Fitting a nanobody to a septum formation-related domain

A site that mixes exposed backbone with hydrophobic and charged side chains poses a chemical problem. Burying its nonpolar surface is favorable, but every polar group buried alongside gives up water and needs a new partner. The target here, a septum formation-related domain-containing protein from Micrococcaceae, offers such a site.

Target sequence: MEAKNYQLGDCFADFDSNAIKSKVVDCTTDHSAQLGAIFRYKADDTFPGATALRDKGREICRDLVLNEASTKYALLQQNVYPSATSWDNGDRRVDCFIVVNSGNTLKESVLQK

Starting nanobody (VHH): QVQLQESGGGLVQAGGSLRLSCVASGRIDYSDQMVWFRQAPGKERKFVAAIRSRSTVYAESVKGRFTISRDNAKNTVHLQMNSLKPEDTAVYYCHSRDFQLASQYWGKGTQVTVSS

All structures and outcomes described here are computed predictions, and none comes from an experiment. Residues are numbered sequentially along each chain, without an antibody numbering scheme.

In the starting complex, binder R52 in CDR2 hydrogen-bonds to the target backbone around R62, and binder Q33 in CDR1 to that of L66. CDR3 extends across target S70 to Q77, while framework aromatics rest against target E68 and T71. Each mutant is made from and compared with the reference, the best design so far, which is initially the starting nanobody. All mutations are in the binder.

1. L to H at position 101 leaves predicted affinity about the same, and the reference stands. Both side chains only graze target L76, which suggests that this CDR3 position contributes little through direct contact.

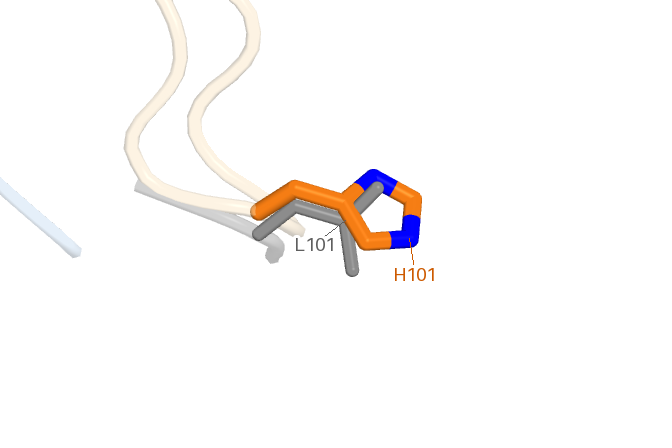
L to H at position 101, with the old side chain gray and the new one orange; target residues, blue in close-ups, are too distant to be drawn here. These views use one predicted model apiece and draw its polar contacts as dashes; the text goes by what most predictions agree on, which may be fewer bonds.

2. S to L at position 53 scores level with the reference and is not kept. Either residue at this CDR2 position lies against target R62. Elsewhere, binder F99 gains a backbone hydrogen bond to target Q77 but leaves L66 and L76, so gains and losses may cancel.

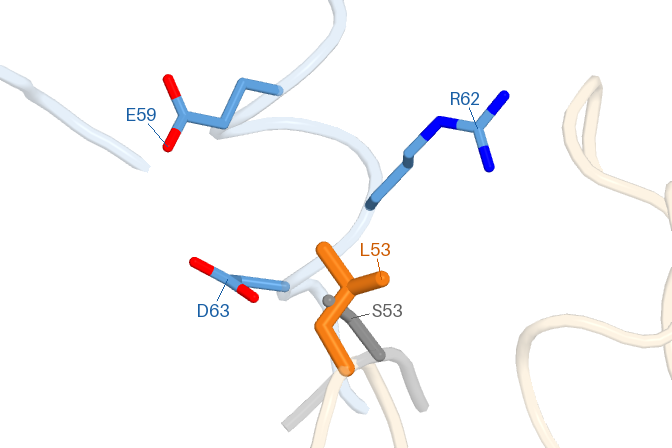
S to L at position 53, with target E59, R62 and D63.

3. S to W at position 53 makes no appreciable difference to the score, so serine stays. The indole reaches target D63 as well as R62, but covering more of this charged patch brings no evident benefit.

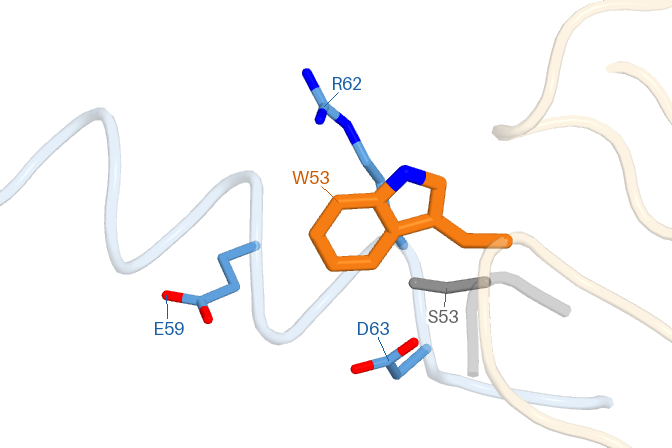
S to W at position 53, beside target E59, R62 and D63.

4. R to P at position 52, D to E at position 98 and F to Y at position 99 together leave predicted affinity essentially unchanged, and none is retained. Proline gives up arginine's hydrogen bonds and rests on target D63 and V65. Binder E98 has no lasting contact, while Y99 moves toward target C61 and R62 and forms a backbone hydrogen bond to Q77. Compensation among the mutations is plausible.

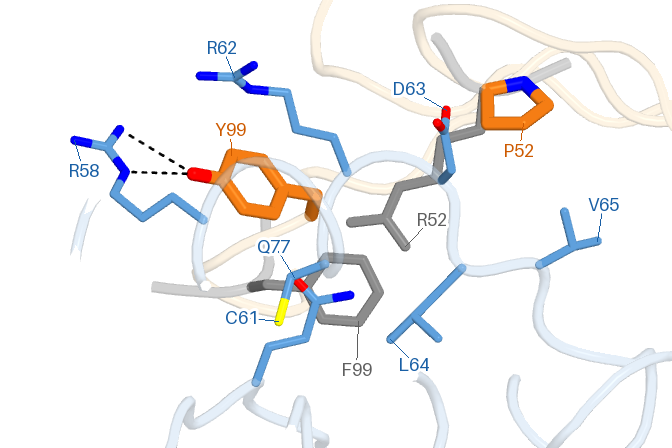
R to P at position 52 and F to Y at position 99, with target R58, C61 through V65, and Q77.

5. With Y to D at position 30, the score hardly moves and the reference is unchanged. The CDR1 tyrosine has no stable contact, and aspartate only brushes target R62. Opposite charges apparently gain little from so slight an encounter.

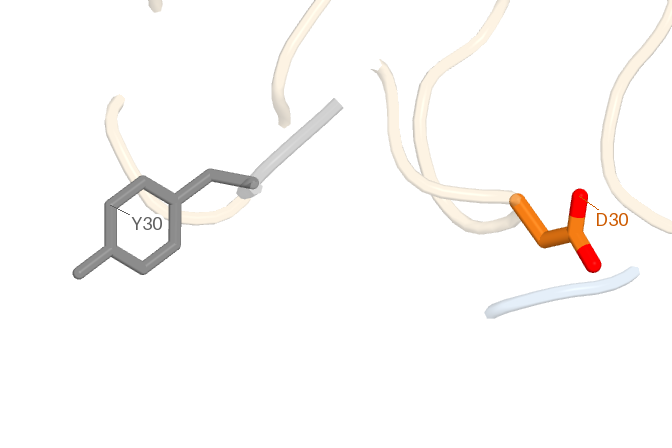
Y to D at position 30, with the old binder superimposed on the new pose.

6. R to A at position 97 makes predicted affinity fall sharply. In the reference, this CDR3 arginine lies against target L66 and L75 and hydrogen-bonds to the S70 side chain and the backbone of S70 and Y73. The mutant cannot be placed reliably on the target, probably because a methyl group supplies neither reach nor hydrogen bonds.

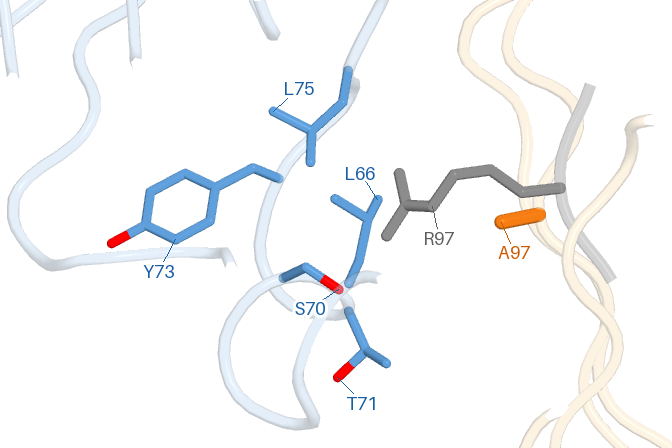
R to A at position 97, with target L66, S70, T71, Y73 and L75.

7. F to L at position 99 raises predicted affinity, and this mutant becomes the reference. Leucine keeps the packing against target L66, L75, L76 and Q77, and its backbone now hydrogen-bonds to that of Q77. The smaller side chain may let packing and bonding coexist, whereas mutants 2 and 4 gain a bond to Q77 but lose part of that packing.

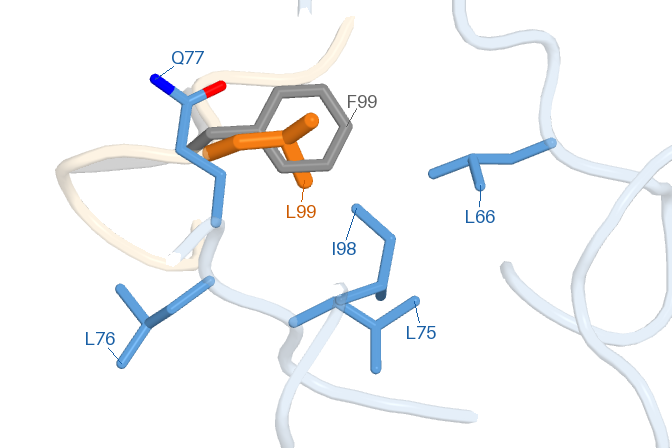
F to L at position 99, among target L66, L75, L76, Q77 and I98.

8. A to L at position 50 scores below the reference. Both residues touch target V65, but binder F47 loses target V65 and Q112, and the salt bridge between binder R45 and target E68 disappears. The extra bulk seems to disturb the neighboring framework contacts.

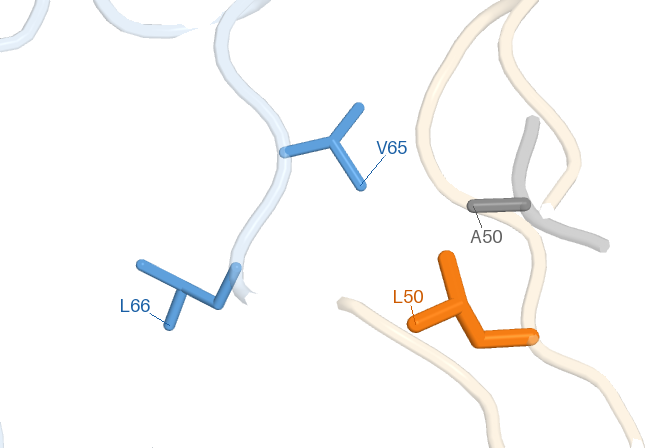
A to L at position 50, with target V65 and L66.

9. R to G at position 52, V to A at position 57 and L to Q at position 99 give a mutant that is inferior by the score. Glycine loses the bonds to the backbone of target C61, R62 and L64, alanine still meets target V65, and glutamine barely reaches target Q77. The losses at positions 52 and 99 are likely causes but cannot be separated.

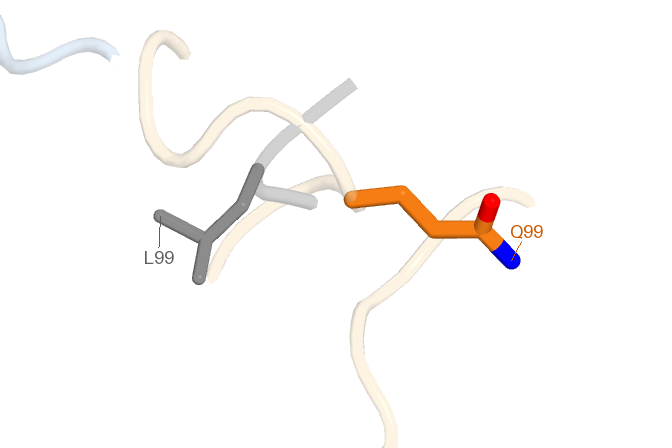
L to Q at position 99, with the old binder superimposed on the new pose.

10. With R to K at position 97, L to M at position 99 and A to P at position 102, predicted affinity falls. The pose shifts, and lysine bonds to the backbone of target T71 and Y73 without arginine's packing. Methionine loses target L66, and proline loses target A74. Conserving charge and hydrophobicity does not conserve the fit in this combination.

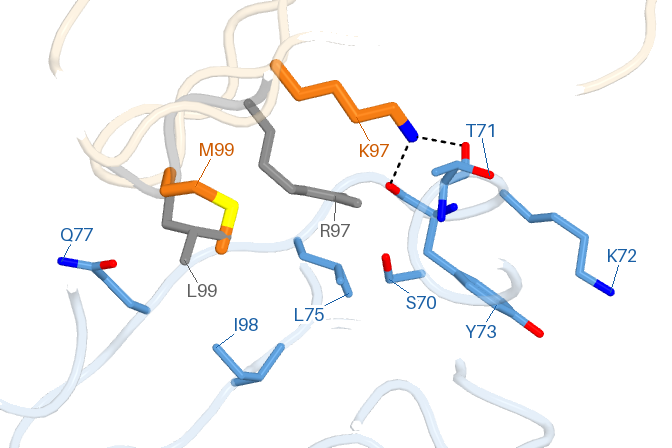
R to K at position 97 and L to M at position 99, with target S70 through Y73, L75 and Q77.

11. Q to I at position 33 scores far below the reference. Glutamine lies against target L66, and with isoleucine no dependable pose emerges. That contact alone does not explain so large a loss, though isoleucine's branching near the backbone may fit poorly.

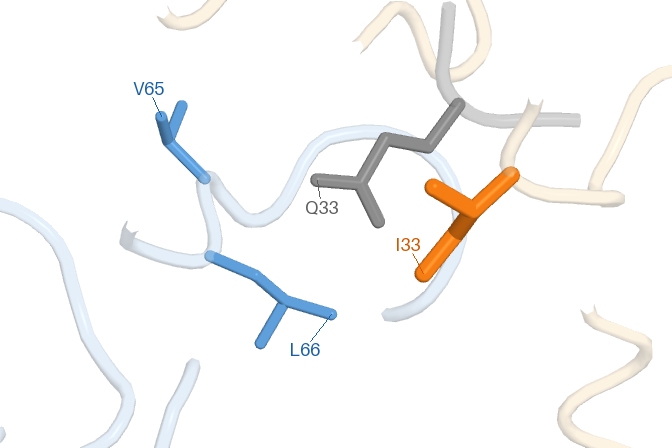
Q to I at position 33, with target V65 and L66.

12. Q to I at position 33, R to S at position 52 and R to P at position 97 lower predicted affinity steeply. No credible complex is modelled. Both arginines that grip the target backbone are removed, although mutant 11 shows that the isoleucine alone can produce such a result.

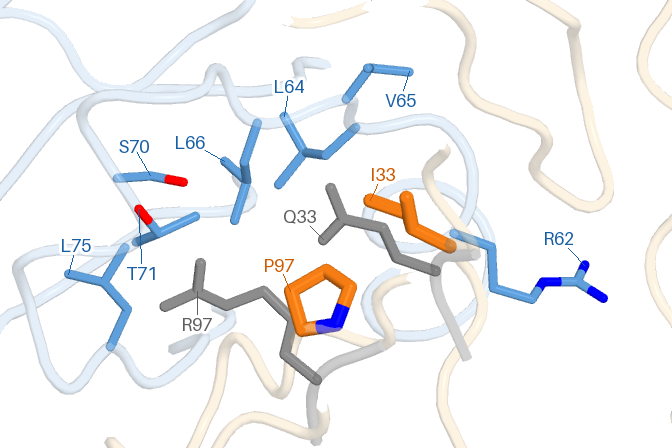
Q to I at position 33 and R to P at position 97, overlaid on the earlier pose, with target residues including V65, L66, S70 and L75.

13. Q to Y at position 100 is inferior by the score. Glutamine only skims target R58, L76 and Q77, whereas tyrosine packs against Q77 and hydrogen-bonds to it. Binder R52 loses touch with target V65, but the contacts do not clearly account for the decline.

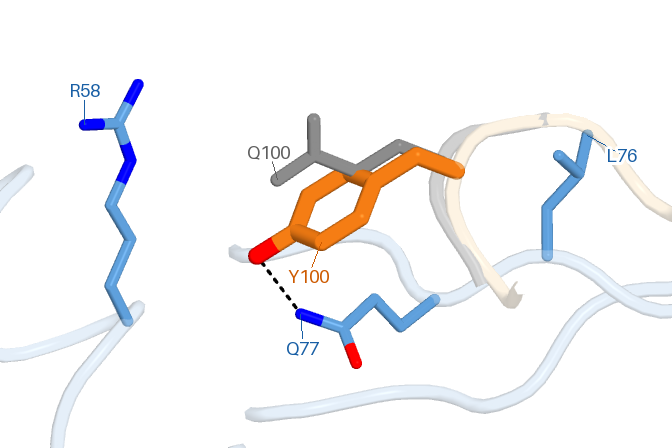
Q to Y at position 100, with target R58, L76 and Q77.

14. L to P at position 101 brings a large fall in predicted affinity. Although leucine scarcely meets target L76, the mutant has no reliable pose. Since histidine is tolerated here, the likely cause is proline's constrained backbone distorting CDR3.

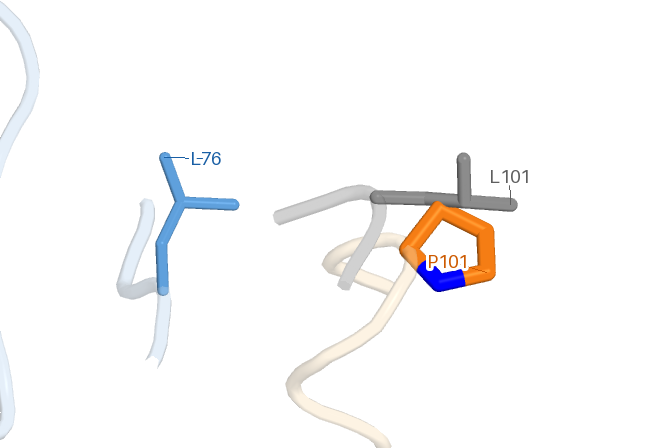
L to P at position 101, beside target L76.

15. R to L at position 97 scores below the reference. Leucine makes only glancing contact with target L66 and S70, and the hydrogen bonds to target S70 and Y73 vanish. It does less harm than alanine did, but hydrophobic bulk alone appears insufficient.

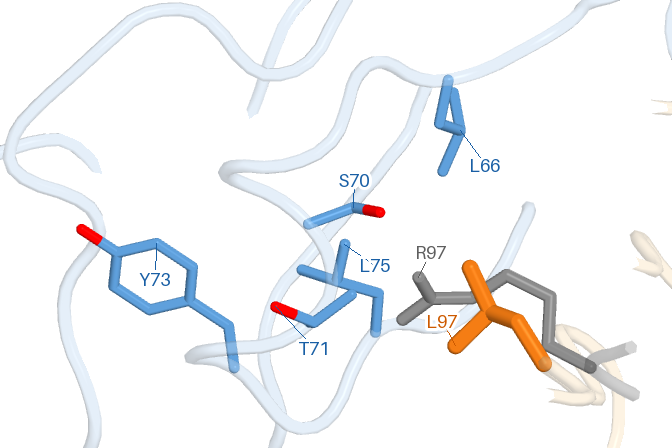
R to L at position 97, with target L66, S70, T71, Y73 and L75.

16. R to F at position 52 is far inferior by the score. The ring rests on target D63 and V65 but cannot hydrogen-bond to the backbone of C61, R62 or L64. Proline also lacks those bonds in mutant 4, so the penalty may come from combining their loss with a bulky nonpolar ring.

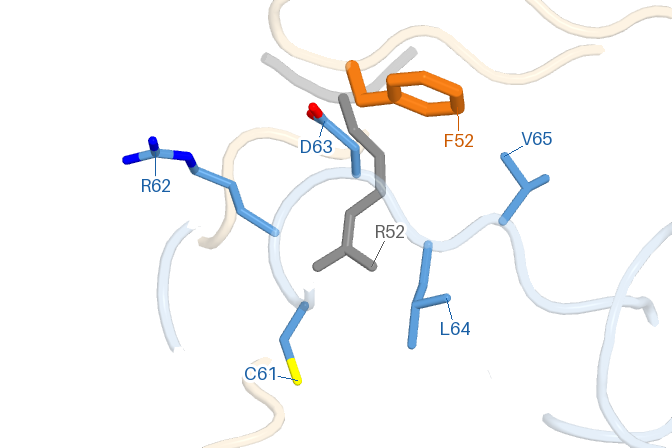
R to F at position 52, with target C61 through V65.

17. With R to H at position 97, predicted affinity rises, making this the new reference. Histidine lies against target A74 and L75 and hydrogen-bonds to the L75 backbone. The pose shifts: binder Y30 meets target R62, binder Q33 bonds to target S70, and binder V35 meets target T71, while the salt bridge to target E68 is lost. A shorter polar side chain seems to permit a better overall seating.

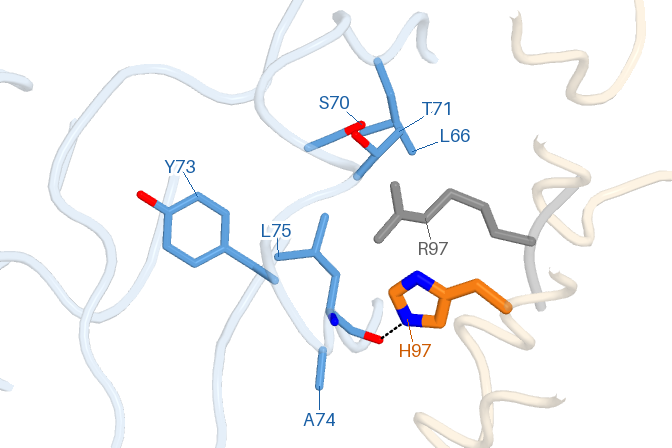
R to H at position 97, with target L66, S70, T71 and Y73 through L75.

18. R to I at position 52, S to D at position 53 and H to F at position 97 score far below the reference. The mutant has no trustworthy placement. Each replaced residue hydrogen-bonds to the target backbone, and none of the new side chains normally donates such a bond. This is a plausible cause, though no single mutation is isolated.

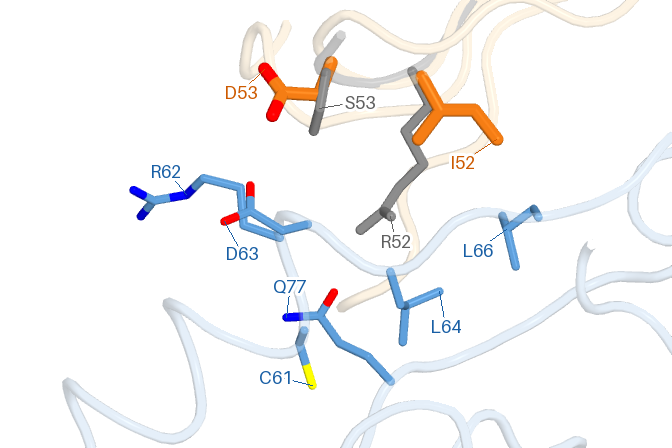
R to I at position 52 and S to D at position 53, overlaid on the earlier pose, with target C61 through L64, L66 and Q77.

19. R to Y at position 52, H to Q at position 97 and L to R at position 101 give a mutant that is superior by the score and becomes the reference. Tyrosine packs against target L64 and L66 and hydrogen-bonds to Q77 and the C61 backbone, using the hydroxyl that phenylalanine lacks. Glutamine keeps histidine's contacts and adds a bond to the backbone of target Y73, while arginine only grazes target L76. The contacts point to positions 52 and 97, but the gain belongs to the combination.

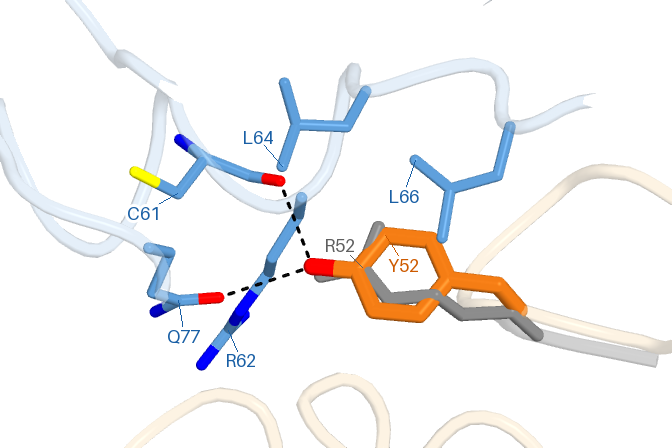
R to Y at position 52, with target C61, R62, L64, L66 and Q77.

Mutant 19 is the best design overall. It carries Y52, Q97, L99 and R101, scores far above the starting nanobody, and has a confidently predicted interface.

Final sequence: QVQLQESGGGLVQAGGSLRLSCVASGRIDYSDQMVWFRQAPGKERKFVAAIYSRSTVYAESVKGRFTISRDNAKNTVHLQMNSLKPEDTAVYYCHSQDLQRASQYWGKGTQVTVSS

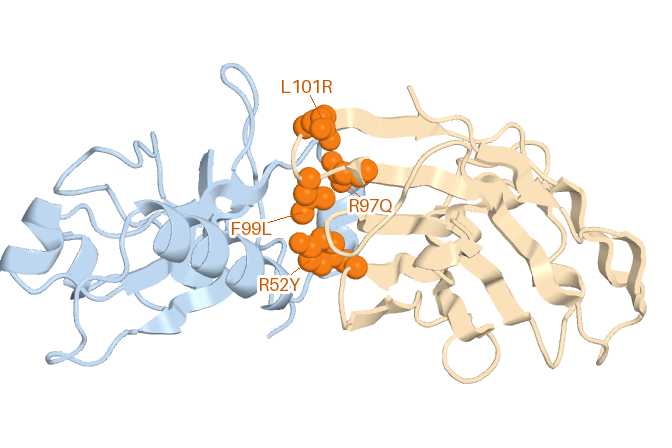
The final complex, with the target pale blue, the binder pale orange and the side chains that differ from the start as orange spheres.

The predictions favor a binder that hydrogen-bonds to this target's exposed backbone while packing against the leucines beside it. Binder positions 33, 52, 97 and 99 carry the interface. Position 97 suits a polar side chain that both bonds and packs near target Y73 to L75: histidine scores above arginine, and glutamine serves in the best combination. Position 52 suits a long donor, arginine or tyrosine, that reaches the backbone of target C61. Position 99 favors leucine, lying against target L75 with its backbone paired to Q77, and position 33 is best left as glutamine.

The predictions disfavor alanine or leucine at binder position 97, phenylalanine at 52, isoleucine at 33, leucine at 50, tyrosine at 100 and proline at 101. The single mutations at positions 30 and 53 change little, and extra contacts do not by themselves raise predicted affinity.